# Designing a minibinder against a bacterial nitrite reductase small subunit

The binder covered a patch of strands and loops on the small subunit of bacterial assimilatory nitrite reductase [NAD(P)H], where hydrophobic side chains lay among polar ones and exposed backbone. All structures and binding effects here were computed from models, and none was measured.

Target sequence: MEALENAVSDLNVTPVWKRLCLMEEIPRLGSRVVKSSAGDLAVFRTADDEVFAVHDKCPHKGGPLSQGIVHGRSVTCPLHSWKIDLTTGQAQAPDVGCTKPFRVKVEDGLVWLALG

Starting binder, 72 residues: GKKNISKKELIEFLKKMYEKFSKILKELGFELYGREINKDNSLKFYYVDKKTGEKASTTIAAETYYFWKDLQ

Co-folded model of the target and the binder:
């Protein structure tokens, strides 16, 4: 969550990468919930081993996206059938809304998250 | 306040979630092959990607019942 602005070095908007876990600890076509200062995040792993993070909150009524069905680069909420694009956090038509995406990266099998 | 989910309500929820999951999963190219109710009243669904054979699962927390109920 914390921006690095006004640190002792007066670092600007450079993100702070936090180590989360090994990618293998996230099930394929599944997710892991991460508690953070920005709220609960859903960290998804696709069938192609891409990793995405969004708020664990469906833009419709706030249901937990981590409990949805991962397919391609999307997750479908089973309660409302809203399909959320994991790359953008945007609901796909005909639905309108978004959940905040967070930057993630995988380096040497480790998943890193930026809260900024 | 919120009240505990009764056994009758849980059974109804499971039936509706099974029907809904089956339809969504089939549309997305998966096949549902199992389900279980855990001790904490969470519901776990097991499914497989029909193209690749990759198995996956999703657990629905009991509290998610209340989001579902508001849709009814």
């Amino acid at each position: 969550m914390e921006a690095l602005e006004n640190a002792v070095s007066d670092l600007n908007v450079t993100p702070v990468w936090k180590r989360l876990c090994l990618m293998e600890e996230i099930p394929r076509l599944g997710s892991r919930v991460v508690k953070s200062s920005a709220g609960d995040l859903a960290v998804f792993r696709t069938a192609d081993d891409e990793v995405f993070a969004v708020h664990d909150k469906c833009p419709h009524k706030g249901g937990p996206l981590s409990q949805g069905i991962v397919h391609g680069r999307s997750v479908t909420c089973p309660l409302h059938s809203w399909k959320i694009d994991l790359t953008t956090g945007q609901a796909q038509a005909p639905d309108v809304g978004c959940t905040k995406p967070f930057r993630v990266k995988v380096e040497d099998g480790l998943v890193w998250l930026a809260l900024g | 306040g919120k009240k505990n989910i009764s056994k009758k309500e849980l059974i109804e929820f499971l039936k509706k979630m099974y029907e809904k999951f089956s339809k969504i999963l089939k549309e997305l190219g998966f096949e549902l092959y199992g389900r279980e109710i855990n001790k904490d009243n969470s519901l776990k669904f097991y499914y497989v990607d029909k193209k690749t054979g990759e198995k996956a699962s999703t657990t629905i927390a009991a509290e998610t019942y209340y989001f579902w109920k508001d849709l009814q």

The binder's first helix lay over target Ile69 and Pro78, its strands reached target Leu29 and Gly68, and its second helix met target Gln67 and Leu79. Every substitution below was in the binder. Each candidate was built from and compared with the reference, the best design so far, initially the starting binder.

1. Phe21Tyr/Leu25Lys/Leu28Met/Tyr47Trp changed residues surrounding target Ile69, with Phe21 also touching target Pro78 and Leu28 target His71. Predicted binding was far weaker. No reliable pose emerged, so contacts offered no explanation, although a charged lysine would plausibly suit this hydrophobic cluster poorly.

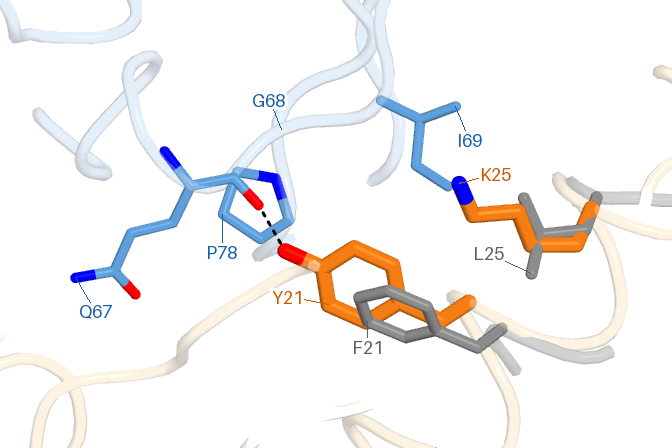
Phe21Tyr and Leu25Lys near target Ile69 and Pro78, with old side chains gray, new ones orange and target residues blue. Dashes in these pictures mark polar contacts in a single prediction; the text counts only contacts that most of the models share.

2. Phe21Met/Tyr47Pro/Trp68Met/Leu71Met replaced two aromatics against target Ile69 and two second-helix residues against target Leu79. The set was predicted to weaken binding. Both second-helix methionines still reached target Leu79, but Met21 lost target Pro78 and Pro47 only grazed target Ile69. Proline, lacking a backbone NH, may also have disturbed its strand.

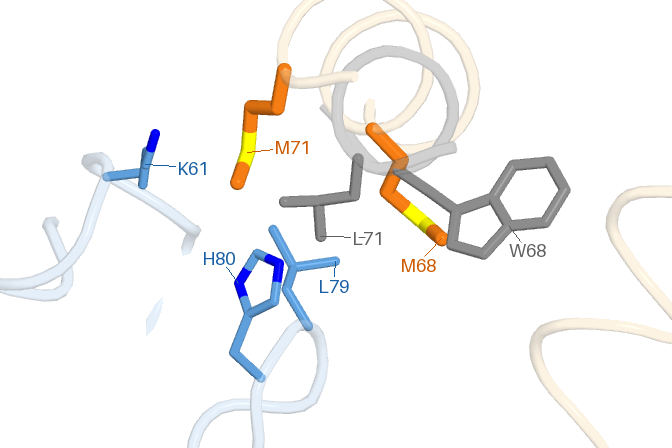
Leu71Met and Trp68Met near target Lys61, Leu79 and His80, with the old binder laid onto the new pose.

3. Leu25Phe/Leu28Ala/Phe67His altered two leucines on target Ile69 and the ring covering target Gly62, Gly63 and Leu79. Predicted binding fell sharply. Phe25 kept its contact, but Ala28 reached only target His71, and His67 made just glancing contacts. Thinner hydrophobic cover at both sites was a likely cause.

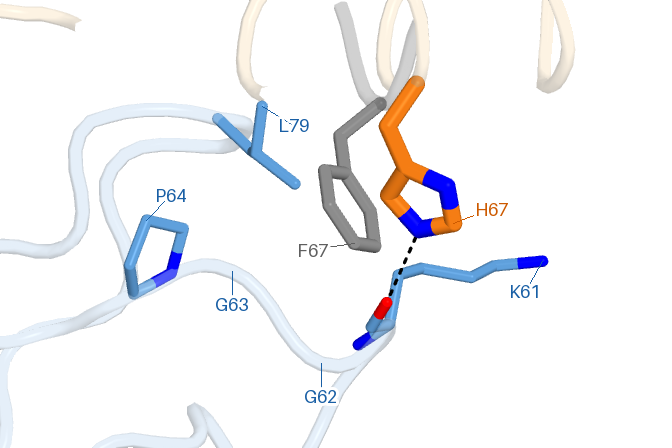
Phe67His beside target Gly62, Gly63 and Leu79.

4. Phe30Ile/Ala56Tyr/Phe67Val changed two strand residues on target Leu29, of which Phe30 also touched target Ile69, and the ring over the target's glycine loop. Much weaker binding was predicted. Tyr56 added target Arg28 and Val67 kept target Leu79, but Ile30 merely brushed target Leu29, suggesting that it could not span the gap the ring had filled.

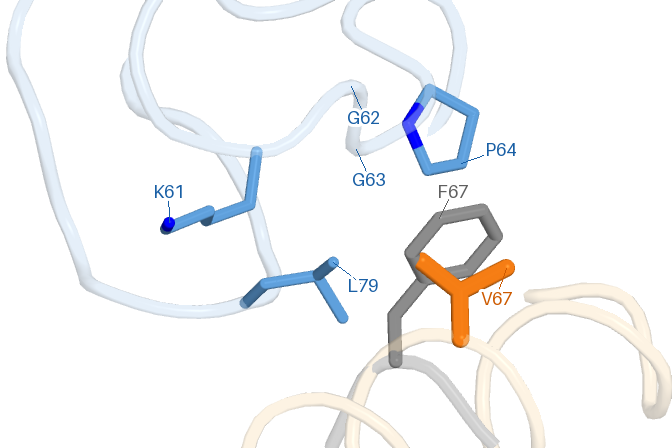
Phe67Val beside target Gly62, Gly63 and Leu79.

5. In Lys20Ile/Ile24Phe/Leu28Phe/Phe30Leu, the old lysine had hydrogen-bonded to the backbone of target Leu79, and the others had touched target Ile69. These were predicted to weaken binding greatly. The new rings kept the old contacts, Phe28 adding target Lys83, but the hydrogen bond vanished and Leu30 scarcely met target Ile69. Bulk on the helix apparently could not replace the ring on the strand.

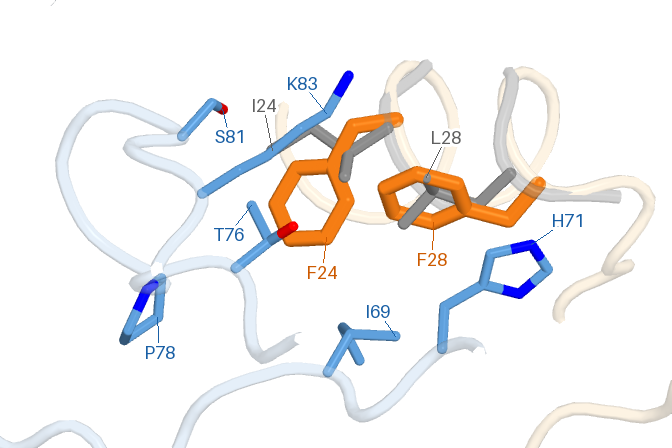
Ile24Phe and Leu28Phe near target Ile69, His71, Thr76 and Lys83.

6. Asn38Tyr/Tyr47Lys/Ala61Asp/Phe67Asp involved a residue without steady target contact, the tyrosine on target Ile69, a loop residue backbone-bonded to target Gln67, and the ring on target Leu79. Predicted binding was much weaker. Asp61 kept the bond, Lys47 traded its packing for a hydrogen bond to the backbone of target Leu29, and Asp67 lost contact. Charges probably substituted poorly for nonpolar surface.

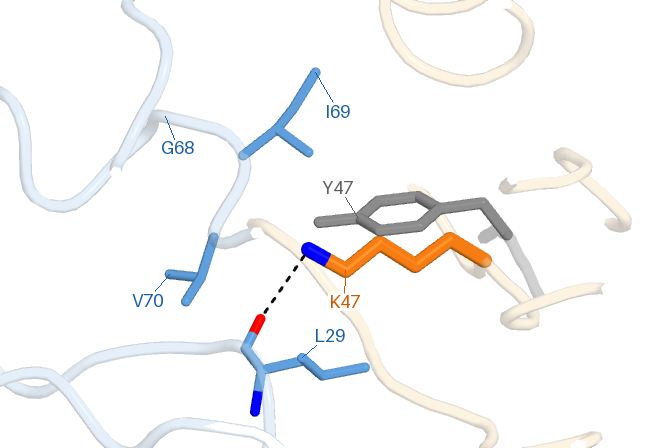
Tyr47Lys near target Leu29 and Ile69.

7. Ile24Val/Phe30Ala/Ile60Met/Thr64Ala changed two residues on target Ile69 and two on target Gln67, including the hydrogen-bonding Thr64. A large loss of binding was predicted. Val24 held its contacts and Met60 shifted to target Pro78, but Ala30 no longer reached the target and Ala64 had no hydroxyl for the bond. Either loss could have mattered.

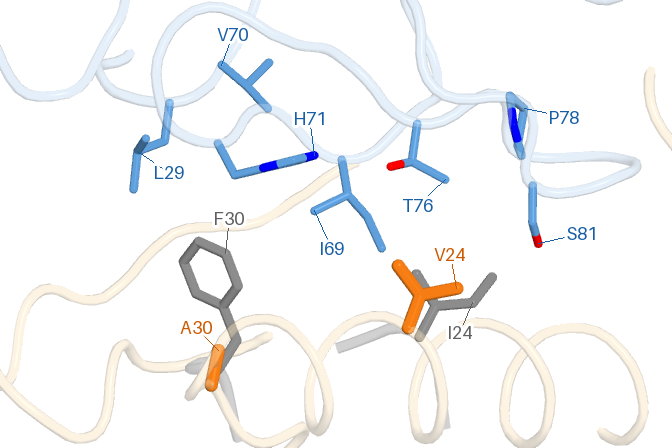
Ile24Val and Phe30Ala near target Leu29, Ile69 and Thr76.

8. Lys20Thr/Lys23Arg/Ile24Leu fell within the first helix, where Lys20 bonded to the backbone of target Leu79, Lys23 had no steady contact, and Ile24 touched target Ile69 and Thr76. The combination was predicted to strengthen binding and became the reference. Leu24 added target Ser81, which Thr20 and Arg23 also brushed. Leucine may have fitted better, though its effect was not isolated, and the lysine's hydrogen bond appeared dispensable.

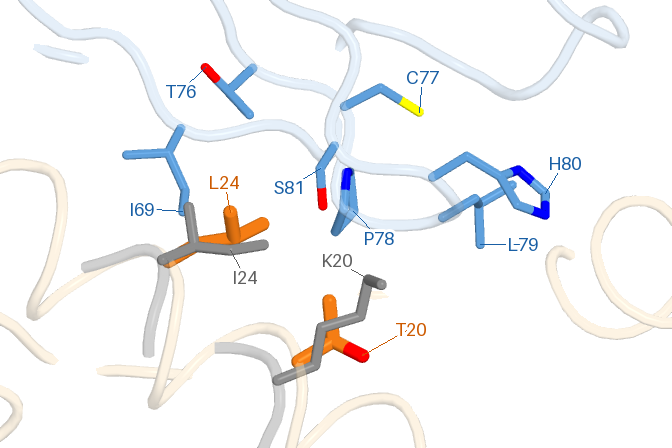
Ile24Leu and Lys20Thr near target Ile69, Thr76, Leu79 and Ser81.

9. Leu24Phe/Leu28Lys/Phe67Ser/Leu71Glu replaced two leucines on target Ile69, the ring now over target Gly62, Gly63 and Pro64, and the leucine against target His60, Lys61 and His80. Predicted binding dropped steeply. Phe24 kept only target Ile69, Lys28 lost it, and Ser67 hardly touched the target. Polar replacements probably stripped away useful packing.

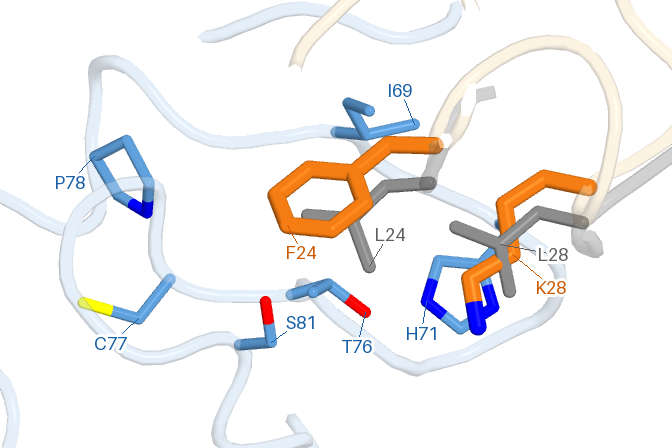
Leu24Phe and Leu28Lys near target Ile69, His71 and Thr76.

10. Leu24Val/Phe30His/Leu71Trp altered contacts with target Ser81, Leu29 and His80, respectively. Binding was predicted to be far weaker. Each of those contacts disappeared, and His30 left the interface altogether, despite a new salt bridge between binder Glu54 and target Arg28. A smaller, polar ring seemed a poor stand-in for phenylalanine.

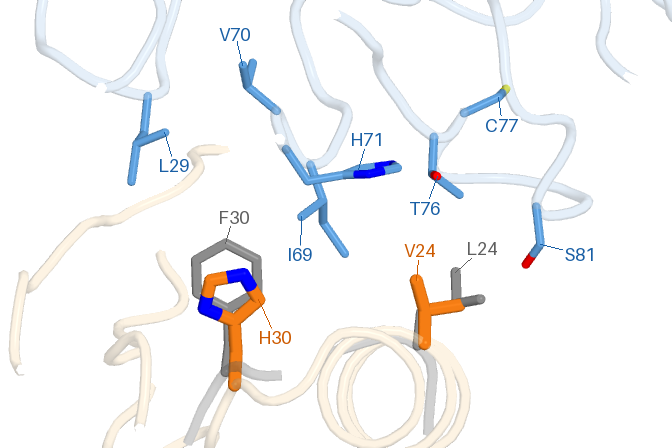
Leu24Val and Phe30His near target Leu29, Ile69 and Ser81.

11. Ala61Asn/Phe67Leu/Leu71Ala changed the loop residue bonded to target Gln67 and the second-helix pair facing the target loop from His60 to Pro64. Predicted binding was essentially unchanged, and the reference stayed. Asn61 kept the backbone bond and leaned on target Gln67, Leu67 made light contacts, and Ala71 retained only target Lys61. Bulk at this end seemed optional.

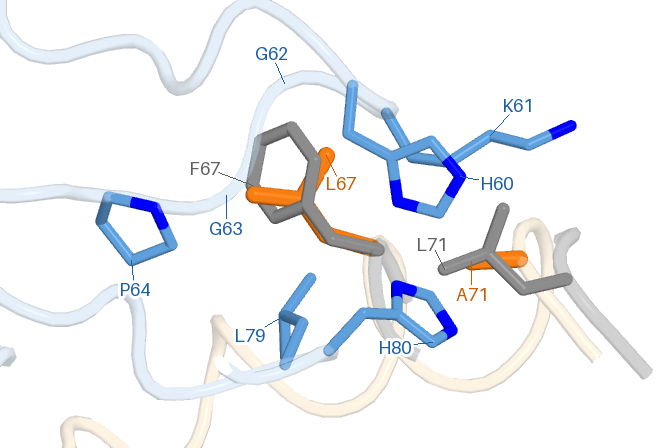
Phe67Leu and Leu71Ala near target Lys61, Pro64 and His80.

12. Arg23Asp/Leu24Ile/Thr64Leu changed two residues near target Ser81 and the threonine hydrogen-bonded to target Gln67. They were predicted to weaken binding. Asp23 lost contact, while Ile24 added target Pro78. Leu64 still lay against target Pro64 and Leu79 but could not form the hydrogen bond, a plausible source of the loss.

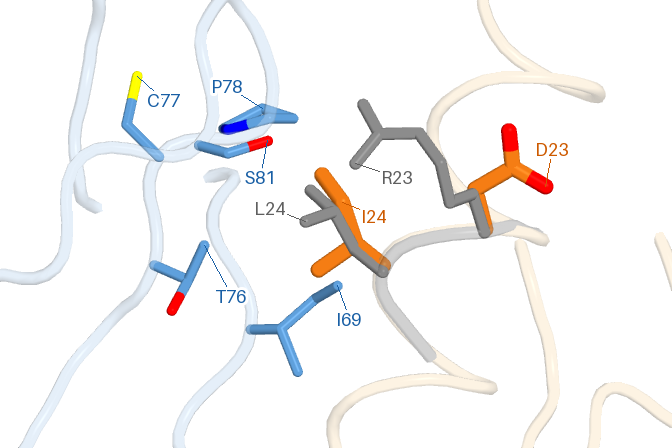
Leu24Ile and Arg23Asp near target Ile69, Pro78 and Ser81.

13. Phe30Trp/Tyr47Val/Phe67Trp/Leu71Ile altered two strand residues near target Leu29 and Ile69, and the helix pair against target Lys61 to Pro64. Predicted binding was greatly reduced. The model could not place the binder reliably, so crowding by the tryptophans remained only a guess.

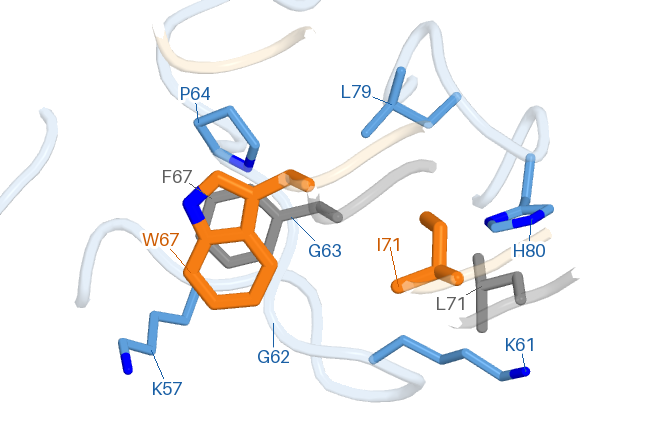
Phe67Trp and Leu71Ile near target Lys61, Pro64 and His80.

14. Glu54Leu/Thr58Ser/Ala61Lys/Phe67Leu changed residues touching target Arg28 and Leu29, Gly68, Gln67, and the glycine loop, respectively. Predicted binding stayed about level, so none was carried forward. Leu54 added target Ala47 and Leu67 settled on target Leu79. Binder Ser58 and Lys61 preserved the hydrogen bonds, as expected when one depended on a hydroxyl and the other on backbone.

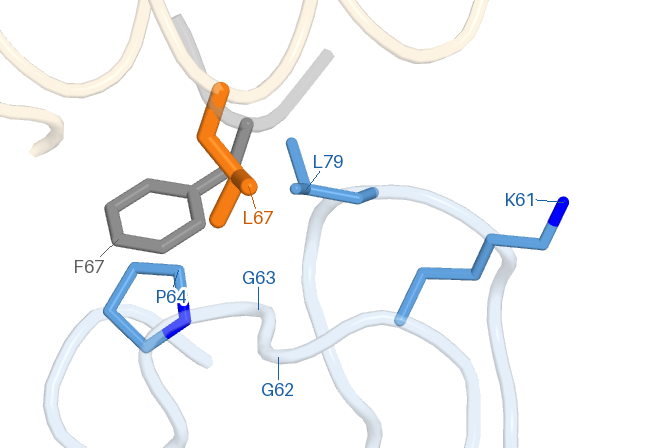
Phe67Leu beside target Gly62, Pro64 and Leu79.

15. Thr58Ser/Ile60Val/Phe67Ile/Leu71Ala trimmed two strand residues on target Gln67 and the helix pair on the target loop from His60 to Pro64. Predicted binding was stronger, and this candidate became the reference. Ser58 kept the bond to the backbone of target Gly68, Val60 skimmed target Gln67, Ile67 rested on target Leu79, and Ala71 on target Lys61. Binder Tyr47 regained firm contact with target Ile69, so the smaller residues may together have allowed closer seating.

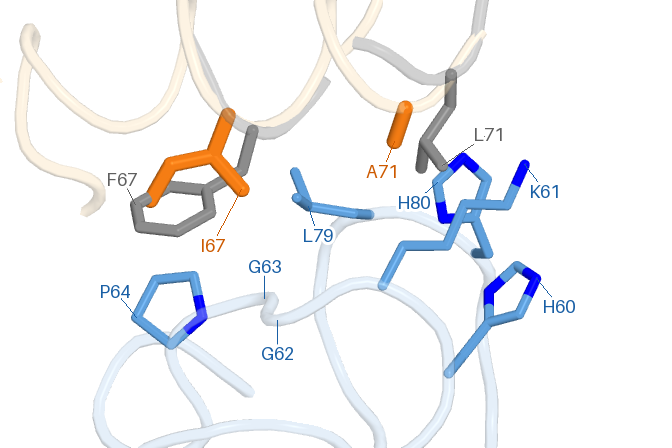
Phe67Ile and Leu71Ala near target Lys61, Leu79 and His80.

16. Leu24Asn/Leu25Trp/Leu28Ala/Tyr47Phe replaced residues that all touched target Ile69. The set was predicted to weaken binding severely. Of these, only Trp25 still reached that isoleucine. Asn24 gained a hydrogen bond to target Ser81, which apparently could not repay the lost hydrophobic enclosure.

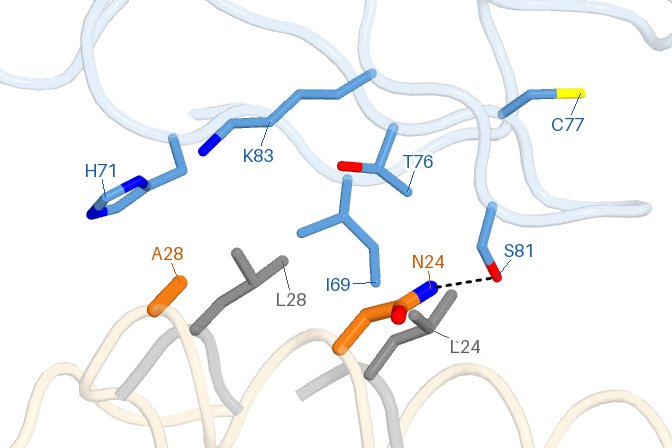
Leu24Asn and Leu28Ala near target Ile69, His71 and Ser81.

17. Lys7Arg/Asp49His/Ile67Leu/Ala71Leu changed two residues without steady target contact and the pair on target Leu79 and Lys61. Weaker binding was predicted. Arg7 and His49 stayed clear, and Leu71 added target His80, but Leu67 only grazed target Leu79 and binder Trp68 lost it. Looser packing there may have been responsible.

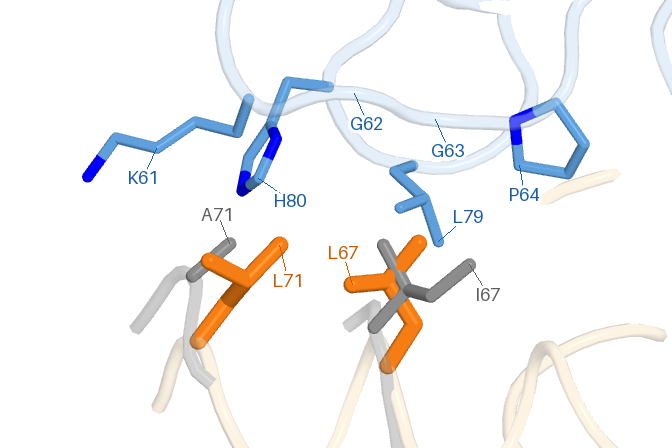
Ile67Leu and Ala71Leu near target Lys61, Leu79 and His80.

18. Glu54Asp/Ala61Tyr/Ile67Leu altered contacts with target Arg28 and Leu29, Gln67, and Leu79, respectively. Predicted binding declined. Tyr61 kept the backbone bond, but the shorter Asp54 lost target Arg28 and Leu67 again made only light contacts. Isoleucine seemed to fit this setting better, although the swap was never tested alone.

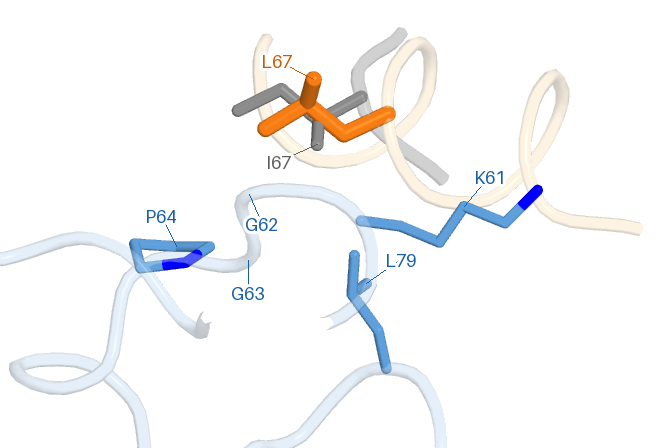
Ile67Leu beside target Gly62, Pro64 and Leu79.

19. Met17Phe/Glu54Tyr/Thr64Gly/Trp68Lys changed a methionine grazing target Pro78, the glutamate on target Arg28 and Leu29, and two helix residues on target Leu79. Predicted binding was far weaker. Phe17 met target Pro78 more firmly, but Tyr54 lost target Leu29, Gly64 lost the hydrogen bond to target Gln67, and Lys68 sat near target Lys61. Charge repulsion and a glycine-loosened helix probably compounded the missing contacts.

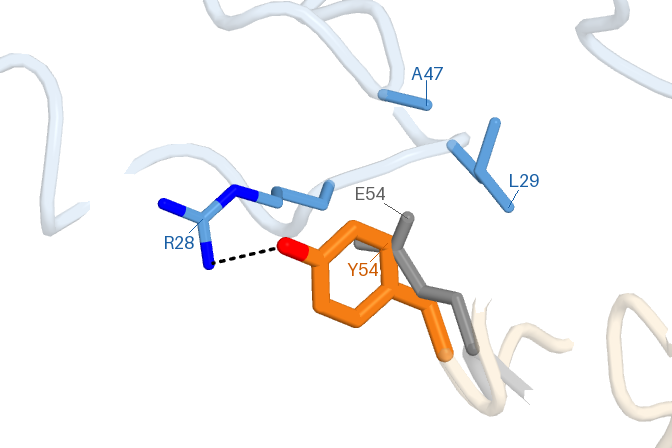
Glu54Tyr near target Arg28, Leu29 and Ala47.

The best design overall was candidate 15, carrying Lys20Thr/Lys23Arg/Ile24Leu/Thr58Ser/Ile60Val/Phe67Ile/Leu71Ala. It had a confidently modelled interface and was predicted to bind more strongly than the starting binder.

Final binder: GKKNISKKELIEFLKKMYETFSRLLKELGFELYGREINKDNSLKFYYVDKKTGEKASSTVAAETYYIWKDAQ

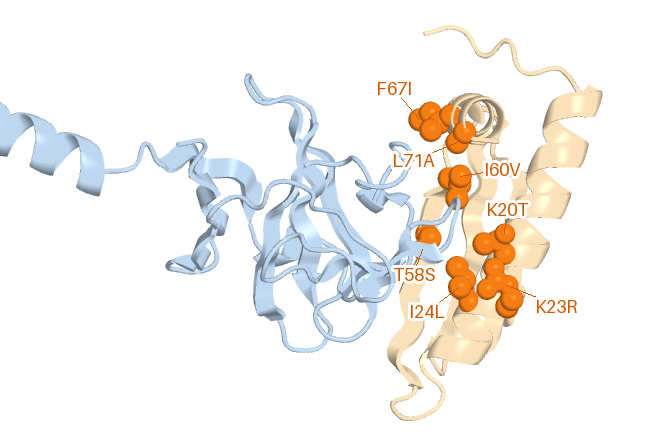
The final complex, with the target pale blue, the binder pale orange and side chains that differ from the start as orange spheres.

Because substitutions always came in groups, preferences at single positions remained inferences. The predictions favored, above all, a hydrophobic enclosure of target Ile69 by binder Phe21, Leu24, Leu25, Leu28, Phe30 and Tyr47, with Phe30 also covering target Leu29. Every candidate that changed position 25, 28 or 30 had much weaker predicted binding.

Alongside this cluster, they favored hydrogen bonds from a small hydroxyl residue at binder position 58 to the backbone of target Gly68, and from binder Thr64 and the backbone of position 61 to target Gln67. Around target Leu79 and Lys61, they favored binder Ile67 and Trp68 with a small Ala71. They disfavored polar residues, cavities or extra bulk around target Ile69, polar residues at binder position 67, loss of the Thr64 hydroxyl, and positive charge facing target Lys61.